# Mutating an antibody against a DUF1311 protein

The antibody Fv in this study covers a patch of helices and adjoining loops on a DUF1311 domain-containing protein from Erythrobacteraceae. Methionines supply a greasy surface there, bordered by polar side chains and exposed backbone.

Target sequence: MTILTSSLLMIAAAGSPSAACADPTTQADMNRCAGLDYEAADAELNRQWRITNDYMKAADASSRGMRGRTYAAVLLDAQRAWLKYRDTHCVSAGYQARGGSMQPMLVSMCRTRLTQERIEQLKQLTREGG

Starting antibody: VH: QVQLQQSGPGLVKPSGTLSLTCAVSGASIGYYDILSWVRQSPGRGLEWIGGILQGQYTGYSPSLKSRVTMSVDQPKNQFSLHLTSVTAADTAVYYCARTSMSLSYWGQGTLVTVSS VL: DIQLTQSPSSLSVSVGDRVTITCRASQALKNDLAWYQQKPGKAPKLLLYAISNLASGVPSRFSGSGSGTDFTLTISSLQPEDFATYYCQHFNIFPFFGGGTKVEIK

Predicted starting complex, target first:
């Protein structure tokens, strides 16, 4: 949830979604809060994916005379490759604390960062239409 | 080979600010590096001061939280400690460290004396 | 916060002795327990990580065991270079140390 990630980072006094994530004091809370950050980033990715994918389908409709792979097909191939990379690479990031209490936090942090970077890349692809 | 080199003054006046810098060589400070400051008072054990999980989190020991800040200077490949309002109780050897579960690199240590 | 209590606080031993140092945590740990060795005037050196794994370059006479709240460092046959202070540490984002155990010559 994009809204929740902004609120959590501010350490807000009133209205914080969860007191445990405003000022986490245990590794278990840190792990859970990192997982929530990932869930929010993933939800934002899904929203941006629909925008970028629809943009490419519109580009396909206006380029029916062009030969080769469509804009939407190329985008989908890239997204599938990126998803596999994210999920496999972040296992390696977690192995910096393999078997330890920090491992789930490191996996979630990696997935969040890669997901946020991908969101920006997808946004960039819709800016070329201007 | 990774090395940590500390710098900063070894004498600080009471109520002043203790400031130390740790320069990392042999590797860049990475996205998931755990960077720490630890101190050891004369004849005493190791006391964790605070840590940075690079790019994500900075945490401090509860007993020092109100007086301590840490920072990373990524372009210089350095990280720093600032401890304000020092007293004689803050006299200690200060260490910087860069750690993972299986690897641990430490600076040479800096004796900081708080004295008039 | 997880507190670590080491015992004994000091040992007086001879070369060749078997040395056992214990570390008790206030809460159950996963495999997050590390051991450090520190000699006077020097920075701590990682000895064991994840309870029982030797850090690079650490001789096999050092071993670690334990689970839950109770952990042990063992030196099977003490060598002259092993006279030092030993610390357990809970490795996570809040990596507090135990109080230390000084191993000194008898």
């Amino acid at each position: 949830m994009t809204i929740l990630t902004s609120s959590l980072l501010m350490i807000a006094a009133a209205g914080s979604p969860s007191a445990a994530c405003a000022d986490p004091t245990t590794q278990a809370d840190m792990n859970r809060c990192a997982g929530l950050d990932y869930e929010a980033a993933d939800a934002e990715l899904n929203r941006q994916w629909r925008i970028t994918n629809d943009y490419m389908k519109a580009a396909d409709a206006s380029s029916r005379g062009m030969r080769g792979r469509t804009y939407a097909a190329v985008l989908l191939d890239a997204q599938r490759a990126w998803l596999k990379y994210r999920d496999t690479h972040c296992v390696s990031a977690g192995y910096q604390a393999r078997g330890g209490s920090m491992q789930p936090m490191l996996v979630s942090m990696c997935r969040t960062r890669l997901t946020q970077e991908r969101i920006e890349q997808l946004k960039q692809l819709t800016r070329e239409g201007g | 080979q990774v090395q940590l080199q500390q710098s900063g003054p070894g004498l600080v006046k009471p109520s002043g600010t203790l400031s130390l810098t740790c320069a990392v060589s042999g590797a860049s400070i990475g996205y998931y590096d755990i960077l720490s400051w630890v101190r050891q008072s004369p004849g005493r054990g190791l006391e964790w001061i605070g840590g940075i999980l690079q790019g994500q989190y900075t945490g401090y020991s509860p007993s020092l939280k109100s007086r301590v800040t840490m920072s990373v200077d990524q372009p210089k490949n350095q990280f720093s400690l600032h401890l304000t309002s020092v007293t004689a109780a803050d006299t200690a050897v200060y260490y910087c460290a860069r750690t993972s579960m299986s690897l641990s690199y430490w600076g040479q240590g800096t004796l900081v004396t708080v004295s008039s | 916060d997880i507190q670590l209590t080491q015992s004994p606080s000091s040992l007086s031993v001879s070369v060749g002795d078997r040395v056992t140092i214990t570390c008790r945590a206030s809460q159950a740990l996963k495999n997050d327990l590390a051991w450090y060795q520190q000699k006077p005037g020097k920075a701590p050196k990682l000895l064991l990580y994840a309870i029982s794994n030797l850090a690079s370059g650490v001789p096999s006479r050092f071993s670690g065991s334990g689970s839950g709240t109770d952990f042990t460092l063992t030196i099977s046959s003490l060598q002259p270079e092993d006279f030092a202070t030993y610390y357990c540490q809970h490795f996570n984002i809040f990596p507090f140390f135990g109080g230390g155990t000084k191993v000194e010559i008898k």

Every structure here, and every gain, loss or tie, is a computed estimate rather than a measurement. Each design is compared with the parent sequence, the best so far. Numbering runs sequentially along each chain and follows no antibody scheme.

## Heavy-chain Y31→V + light-chain N92→Y

What happens when CDR-H1 loses a ring and CDR-L3 gains one?

Predicted binding is reduced, and the parent sequence stays. Heavy-chain V31 still meets target R113, while light-chain Y92 keeps target M102 and adds Q27. These contacts do not explain the decline.

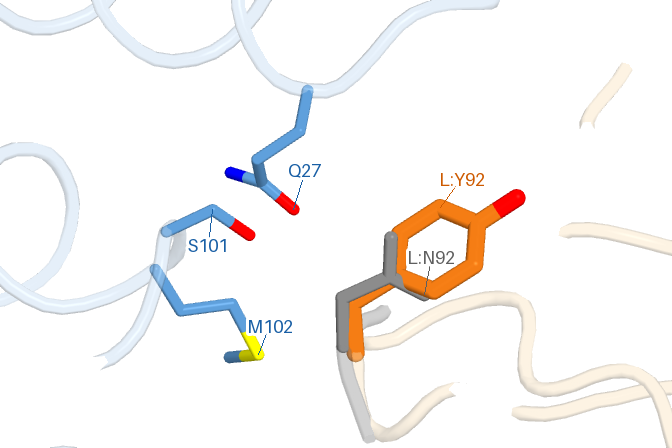
Light-chain N92→Y beside target Q27, S101 and M102, with the old side chain gray, the new one orange and target residues blue. In every panel, a dashed line is a polar contact in that particular model; only those that persist from model to model count as bonds in the text.

## Heavy-chain L53→G + light-chain I93→D

How do glycine in CDR-H2 and aspartate in CDR-L3 fare?

This design is a far poorer predicted binder, cannot be placed reliably on the target, and is dropped. Heavy-chain L53 normally lies against target M105 and M109, and light-chain I93 hydrogen-bonds through its backbone to target Q27. Removing nonpolar bulk or adding charge near methionines could each be costly.

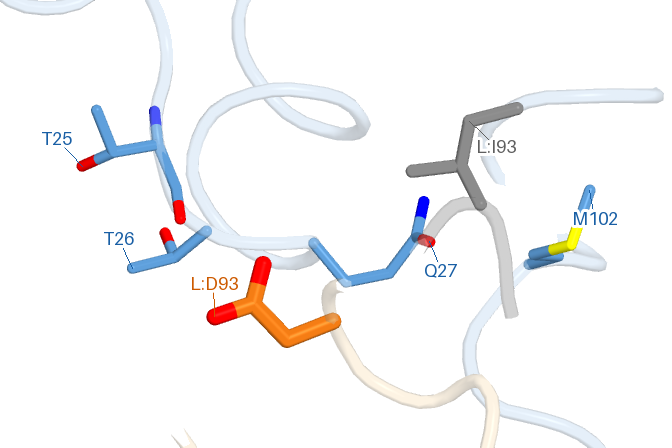
Light-chain I93→D, laid onto the earlier pose, with target T25, T26, Q27 and M102.

## Light-chain N92→T + I93→L

What do two neighboring CDR-L3 mutations do?

Predicted binding is improved, and both enter the parent sequence. Light-chain T92 shifts from target M102 to Q27, which light-chain F94 now also touches. Light-chain L93 keeps the backbone hydrogen bond to Q27 and reaches target M30. Leucine's different branching may suit that methionine, although neither mutation is tested alone.

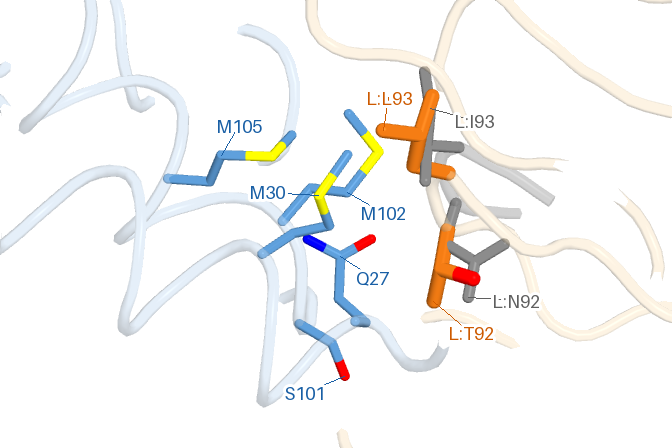
Light-chain N92→T + I93→L with target Q27, M30, S101, M102 and M105.

## Heavy-chain M101→F + S104→A

How does CDR-H3 respond to phenylalanine and alanine?

The pair comes out behind in the prediction and is discarded. Heavy-chain F101 touches target A97 as methionine does, and heavy-chain 104 has no lasting target contact in either form. A rigid ring may fit less well, but the contacts reveal no cause.

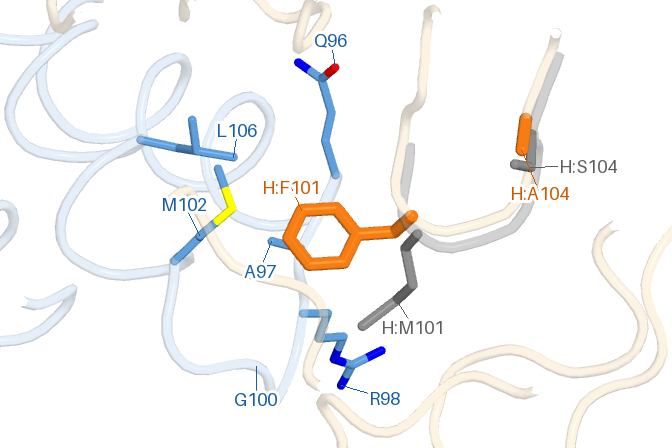
Heavy-chain M101→F + S104→A with target Q96, A97, R98, G100, M102 and L106.

## Heavy-chain M101→L + light-chain F94→S

What follows from leucine in CDR-H3 and serine in CDR-L3?

These mutations are predicted to diminish binding sharply, leave the pose uncertain, and are rejected. In the parent sequence, heavy-chain M101 touches target A97, while light-chain F94 spreads across target P24, T25, T26, Q27 and M30. Serine cannot cover that surface, making it the likelier cause.

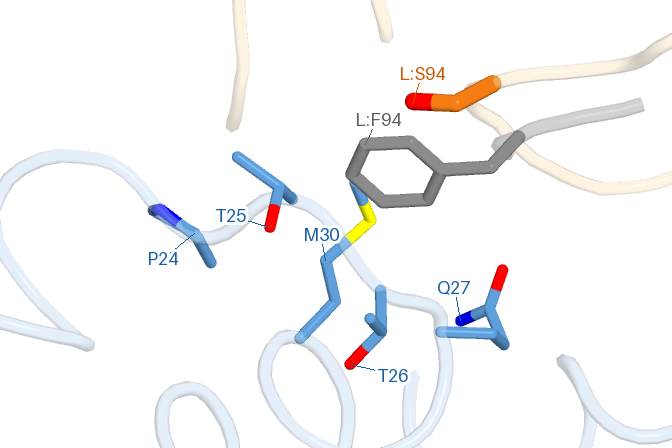
Light-chain F94→S with target P24, T25, T26, Q27 and M30.

## Heavy-chain I34→V + light-chain L93→F

What if CDR-H1 shrinks slightly while CDR-L3 grows?

This combination is expected to enhance affinity and becomes the parent sequence. Heavy-chain V34 retains target M102, and light-chain F93 retains target M30 and the backbone bond to Q27. Light-chain F94 loses Q27. Aromatic rings often sit well against methionine, but the contacts offer no clear explanation.

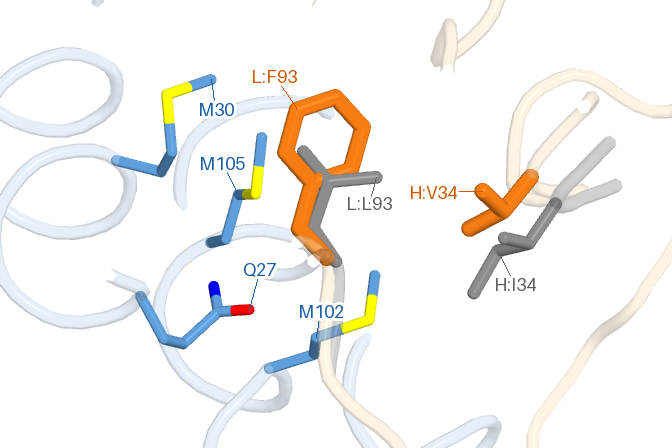
Light-chain L93→F + heavy-chain I34→V with target Q27, M30, M102 and M105.

## Heavy-chain Q54→D + M101→Q

How do an acid in CDR-H2 and an amide in CDR-H3 fare?

The design is a better predicted binder, and both mutations are carried forward. Where glutamine has no steady contact, heavy-chain D54 forms a salt bridge with target R113 and touches M109, which heavy-chain Y31 releases. Heavy-chain Q101 keeps target A97 and adds a hydrogen bond to the R98 backbone. Either new polar interaction could contribute.

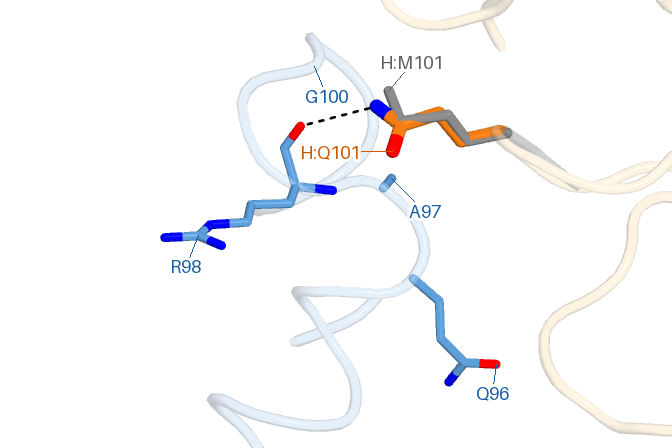
Heavy-chain M101→Q with target Q96, A97, R98 and G100.

## Heavy-chain Y57→V + light-chain F94→S

What happens when small residues replace rings in CDR-H2 and CDR-L3?

Predicted binding is reduced, so the parent sequence stands. Heavy-chain Y57 spans target M30, A34, M105 and M109 and hydrogen-bonds to D37, while light-chain F94 covers target T25, T26 and M30. Neither replacement holds on to the target, probably because both are too short. Other contacts shift too, with heavy-chain L53 trading target M105 for L106.

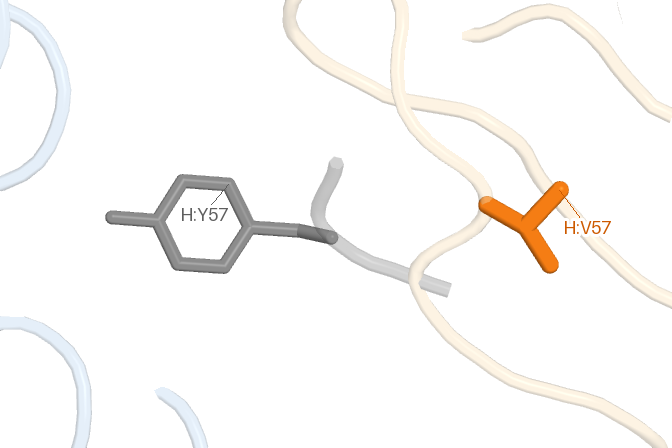
Heavy-chain Y57→V, with the old binder laid onto the new pose and no target residue close enough to draw.

## Heavy-chain Y31→G + light-chain F93→L

What comes of glycine in CDR-H1 and a return to leucine in CDR-L3?

Predicted binding is essentially unchanged, and neither mutation is kept. Heavy-chain G31 gives up target R113. Light-chain L93 preserves phenylalanine's contacts, and light-chain F94 regains target Q27. The heavy-chain 31 ring seems dispensable here, unless the two effects cancel.

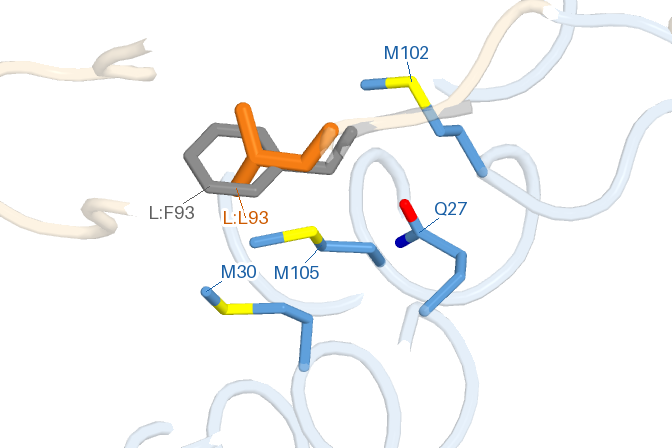
Light-chain F93→L with target Q27, M30, M102 and M105.

## Heavy-chain L53→M + S100→F

What do methionine in CDR-H2 and phenylalanine in CDR-H3 do?

The prediction puts this design about level with the parent sequence, which stays. Heavy-chain M53 covers target M105 and M109 as leucine does, and heavy-chain F100 rests on target Q96, which serine only grazes. Elsewhere, heavy-chain Y31 gains target M109 while heavy-chain D54 loses it, and heavy-chain Q101 loses its bond to target R98. Gains and losses may balance.

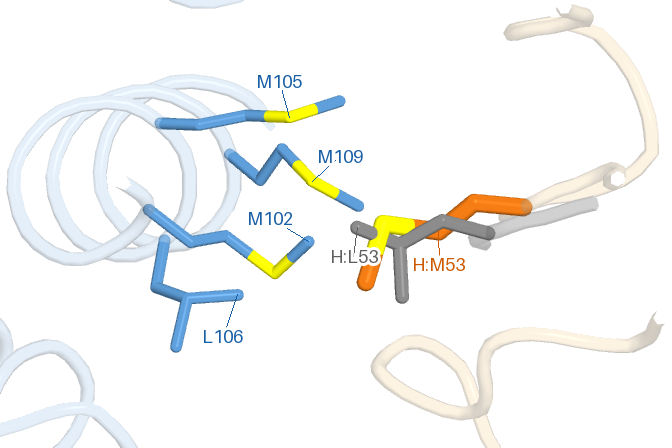
Heavy-chain L53→M with target M102, M105, L106 and M109.

## Heavy-chain Y32→E + Q101→L

How do glutamate in CDR-H1 and leucine in CDR-H3 compare with the parent sequence?

They are expected to reduce affinity and are set aside. Heavy-chain Y32 nestles among target A93, Q96, L106, M109 and C110, whereas glutamate merely brushes Q96. A charged side chain probably suits this largely nonpolar site poorly. Heavy-chain L101 also moves from target A97 to Q96 and cannot make glutamine's hydrogen bond.

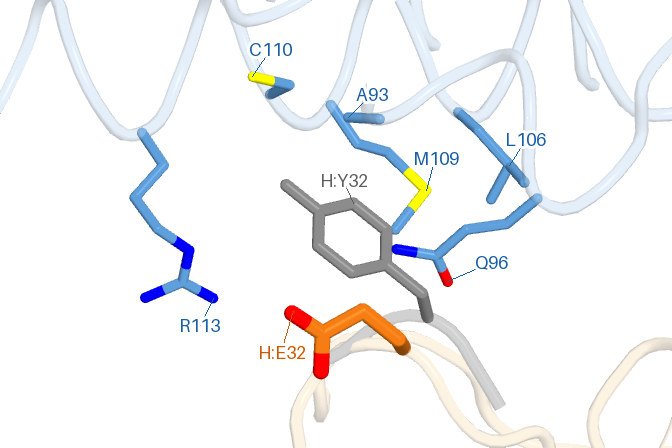
Heavy-chain Y32→E with target A93, Q96, L106, M109, C110 and R113.

## Heavy-chain G59→R + light-chain D32→N

What if CDR-H2 gains a positive charge and CDR-L1 loses a negative one?

The design comes out far behind in the prediction and is dropped. Light-chain N32 keeps target G100 and a hydrogen bond to S101, but loses aspartate's bond to the S101 backbone. Heavy-chain R59 reaches target P24 and M30, where glycine only skims M30. Heavy-chain Y32 and D54 lose target M109, and heavy-chain V34 loses M102. Arginine's bulk, the weakened loop grip or both may unsettle the interface.

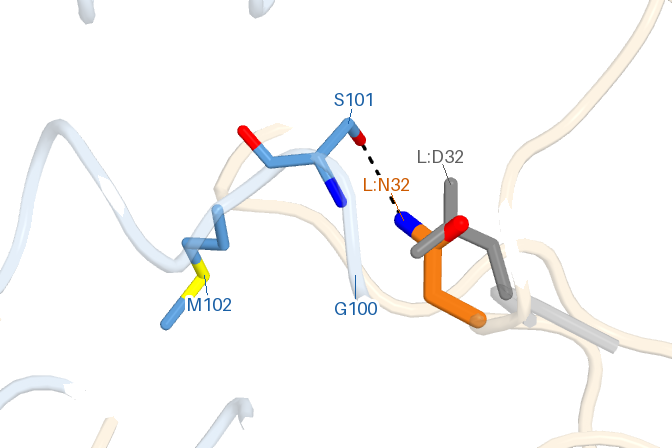
Light-chain D32→N with target G100, S101 and M102.

## Heavy-chain Y57→Q + light-chain F93→W

How do glutamine in CDR-H2 and tryptophan in CDR-L3 fare?

The result is a poorer predicted binder and is not retained. Light-chain W93 matches phenylalanine's contacts, but heavy-chain Q57 keeps only target M30, losing A34, M105, M109 and the bond to D37. The salt bridge from heavy-chain D54 to target R113 also disappears. As with valine, the missing tyrosine is a plausible cause.

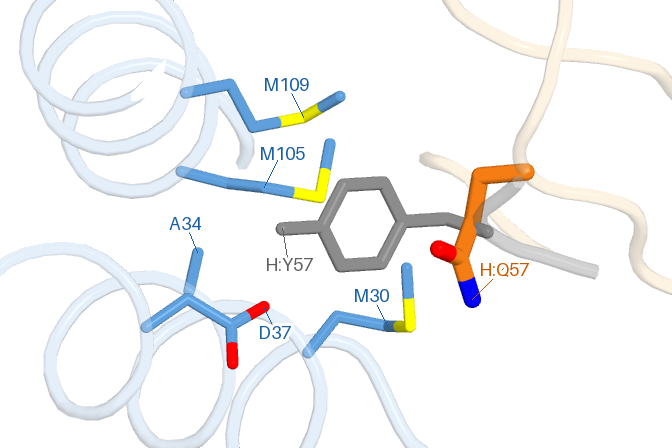
Heavy-chain Y57→Q with target M30, A34, D37, M105 and M109.

## Light-chain K30→R + T92→S

What do conservative swaps in CDR-L1 and CDR-L3 do?

Predicted binding barely moves, so the parent sequence remains. Light-chain R30 adds target G100 to lysine's S101 contact, and light-chain S92 touches target Q27 as threonine does. Similar chemistry appears to serve equally well.

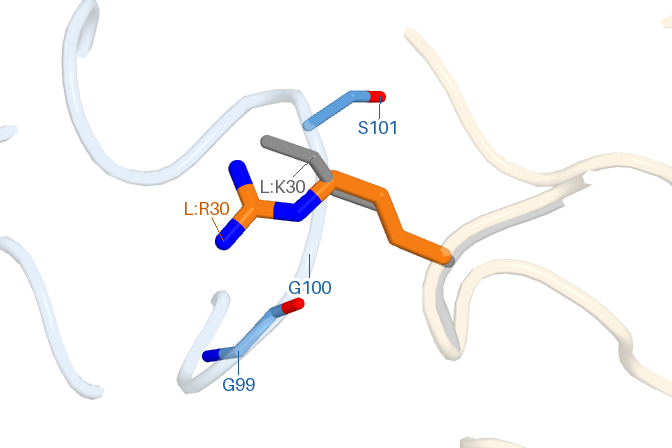
Light-chain K30→R with target G99, G100 and S101.

## Heavy-chain V34→I + Q101→M

What happens when these CDR-H1 and CDR-H3 positions revert?

Predicted binding is about the same, and the reversions are not adopted. Heavy-chain I34 still meets target M102, and heavy-chain M101 keeps target A97 without the R98 hydrogen bond. That bond therefore seems optional, hinting that heavy-chain D54 matters more in the earlier pairing.

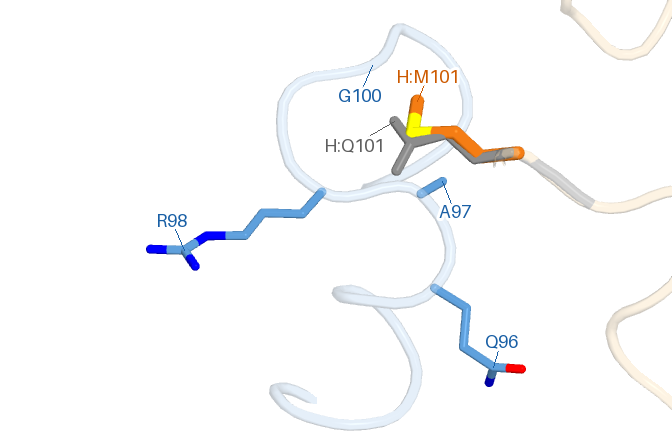
Heavy-chain Q101→M with target Q96, A97, R98 and G100.

## The best design

The overall best carries heavy-chain I34→V + Q54→D + M101→Q and light-chain N92→T + I93→F. It is a far better predicted binder than the starting antibody, with a confidently modelled interface.

Final antibody: VH: QVQLQQSGPGLVKPSGTLSLTCAVSGASIGYYDVLSWVRQSPGRGLEWIGGILDGQYTGYSPSLKSRVTMSVDQPKNQFSLHLTSVTAADTAVYYCARTSQSLSYWGQGTLVTVSS VL: DIQLTQSPSSLSVSVGDRVTITCRASQALKNDLAWYQQKPGKAPKLLLYAISNLASGVPSRFSGSGSGTDFTLTISSLQPEDFATYYCQHFTFFPFFGGGTKVEIK

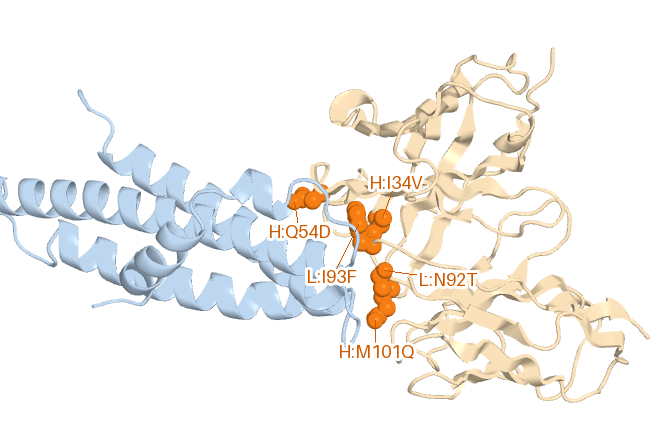
The whole final complex, with the target pale blue, the binder pale orange and side chains that differ from the start as orange spheres.

## What this target wants

Because mutations come in pairs, preferences at single positions are inferences. The predictions favor broad aromatic coverage: heavy-chain Y32 against target L106 and M109, heavy-chain Y57 across target M30 and M105 with a bond to D37, and light-chain F94 over target T25, T26 and M30. They also favor leucine or methionine at heavy-chain 53, valine or isoleucine at heavy-chain 34, and leucine or phenylalanine at light-chain 93.

Around that core, they favor aspartate at heavy-chain 54 facing target R113, and at light-chain 32 gripping target S101. Glutamine or methionine suits heavy-chain 101, and threonine or serine suits light-chain 92.

The predictions argue against replacing the core rings with small or polar residues, stripping heavy-chain 53 to glycine, or putting charge at heavy-chain 32, heavy-chain 59 or light-chain 93.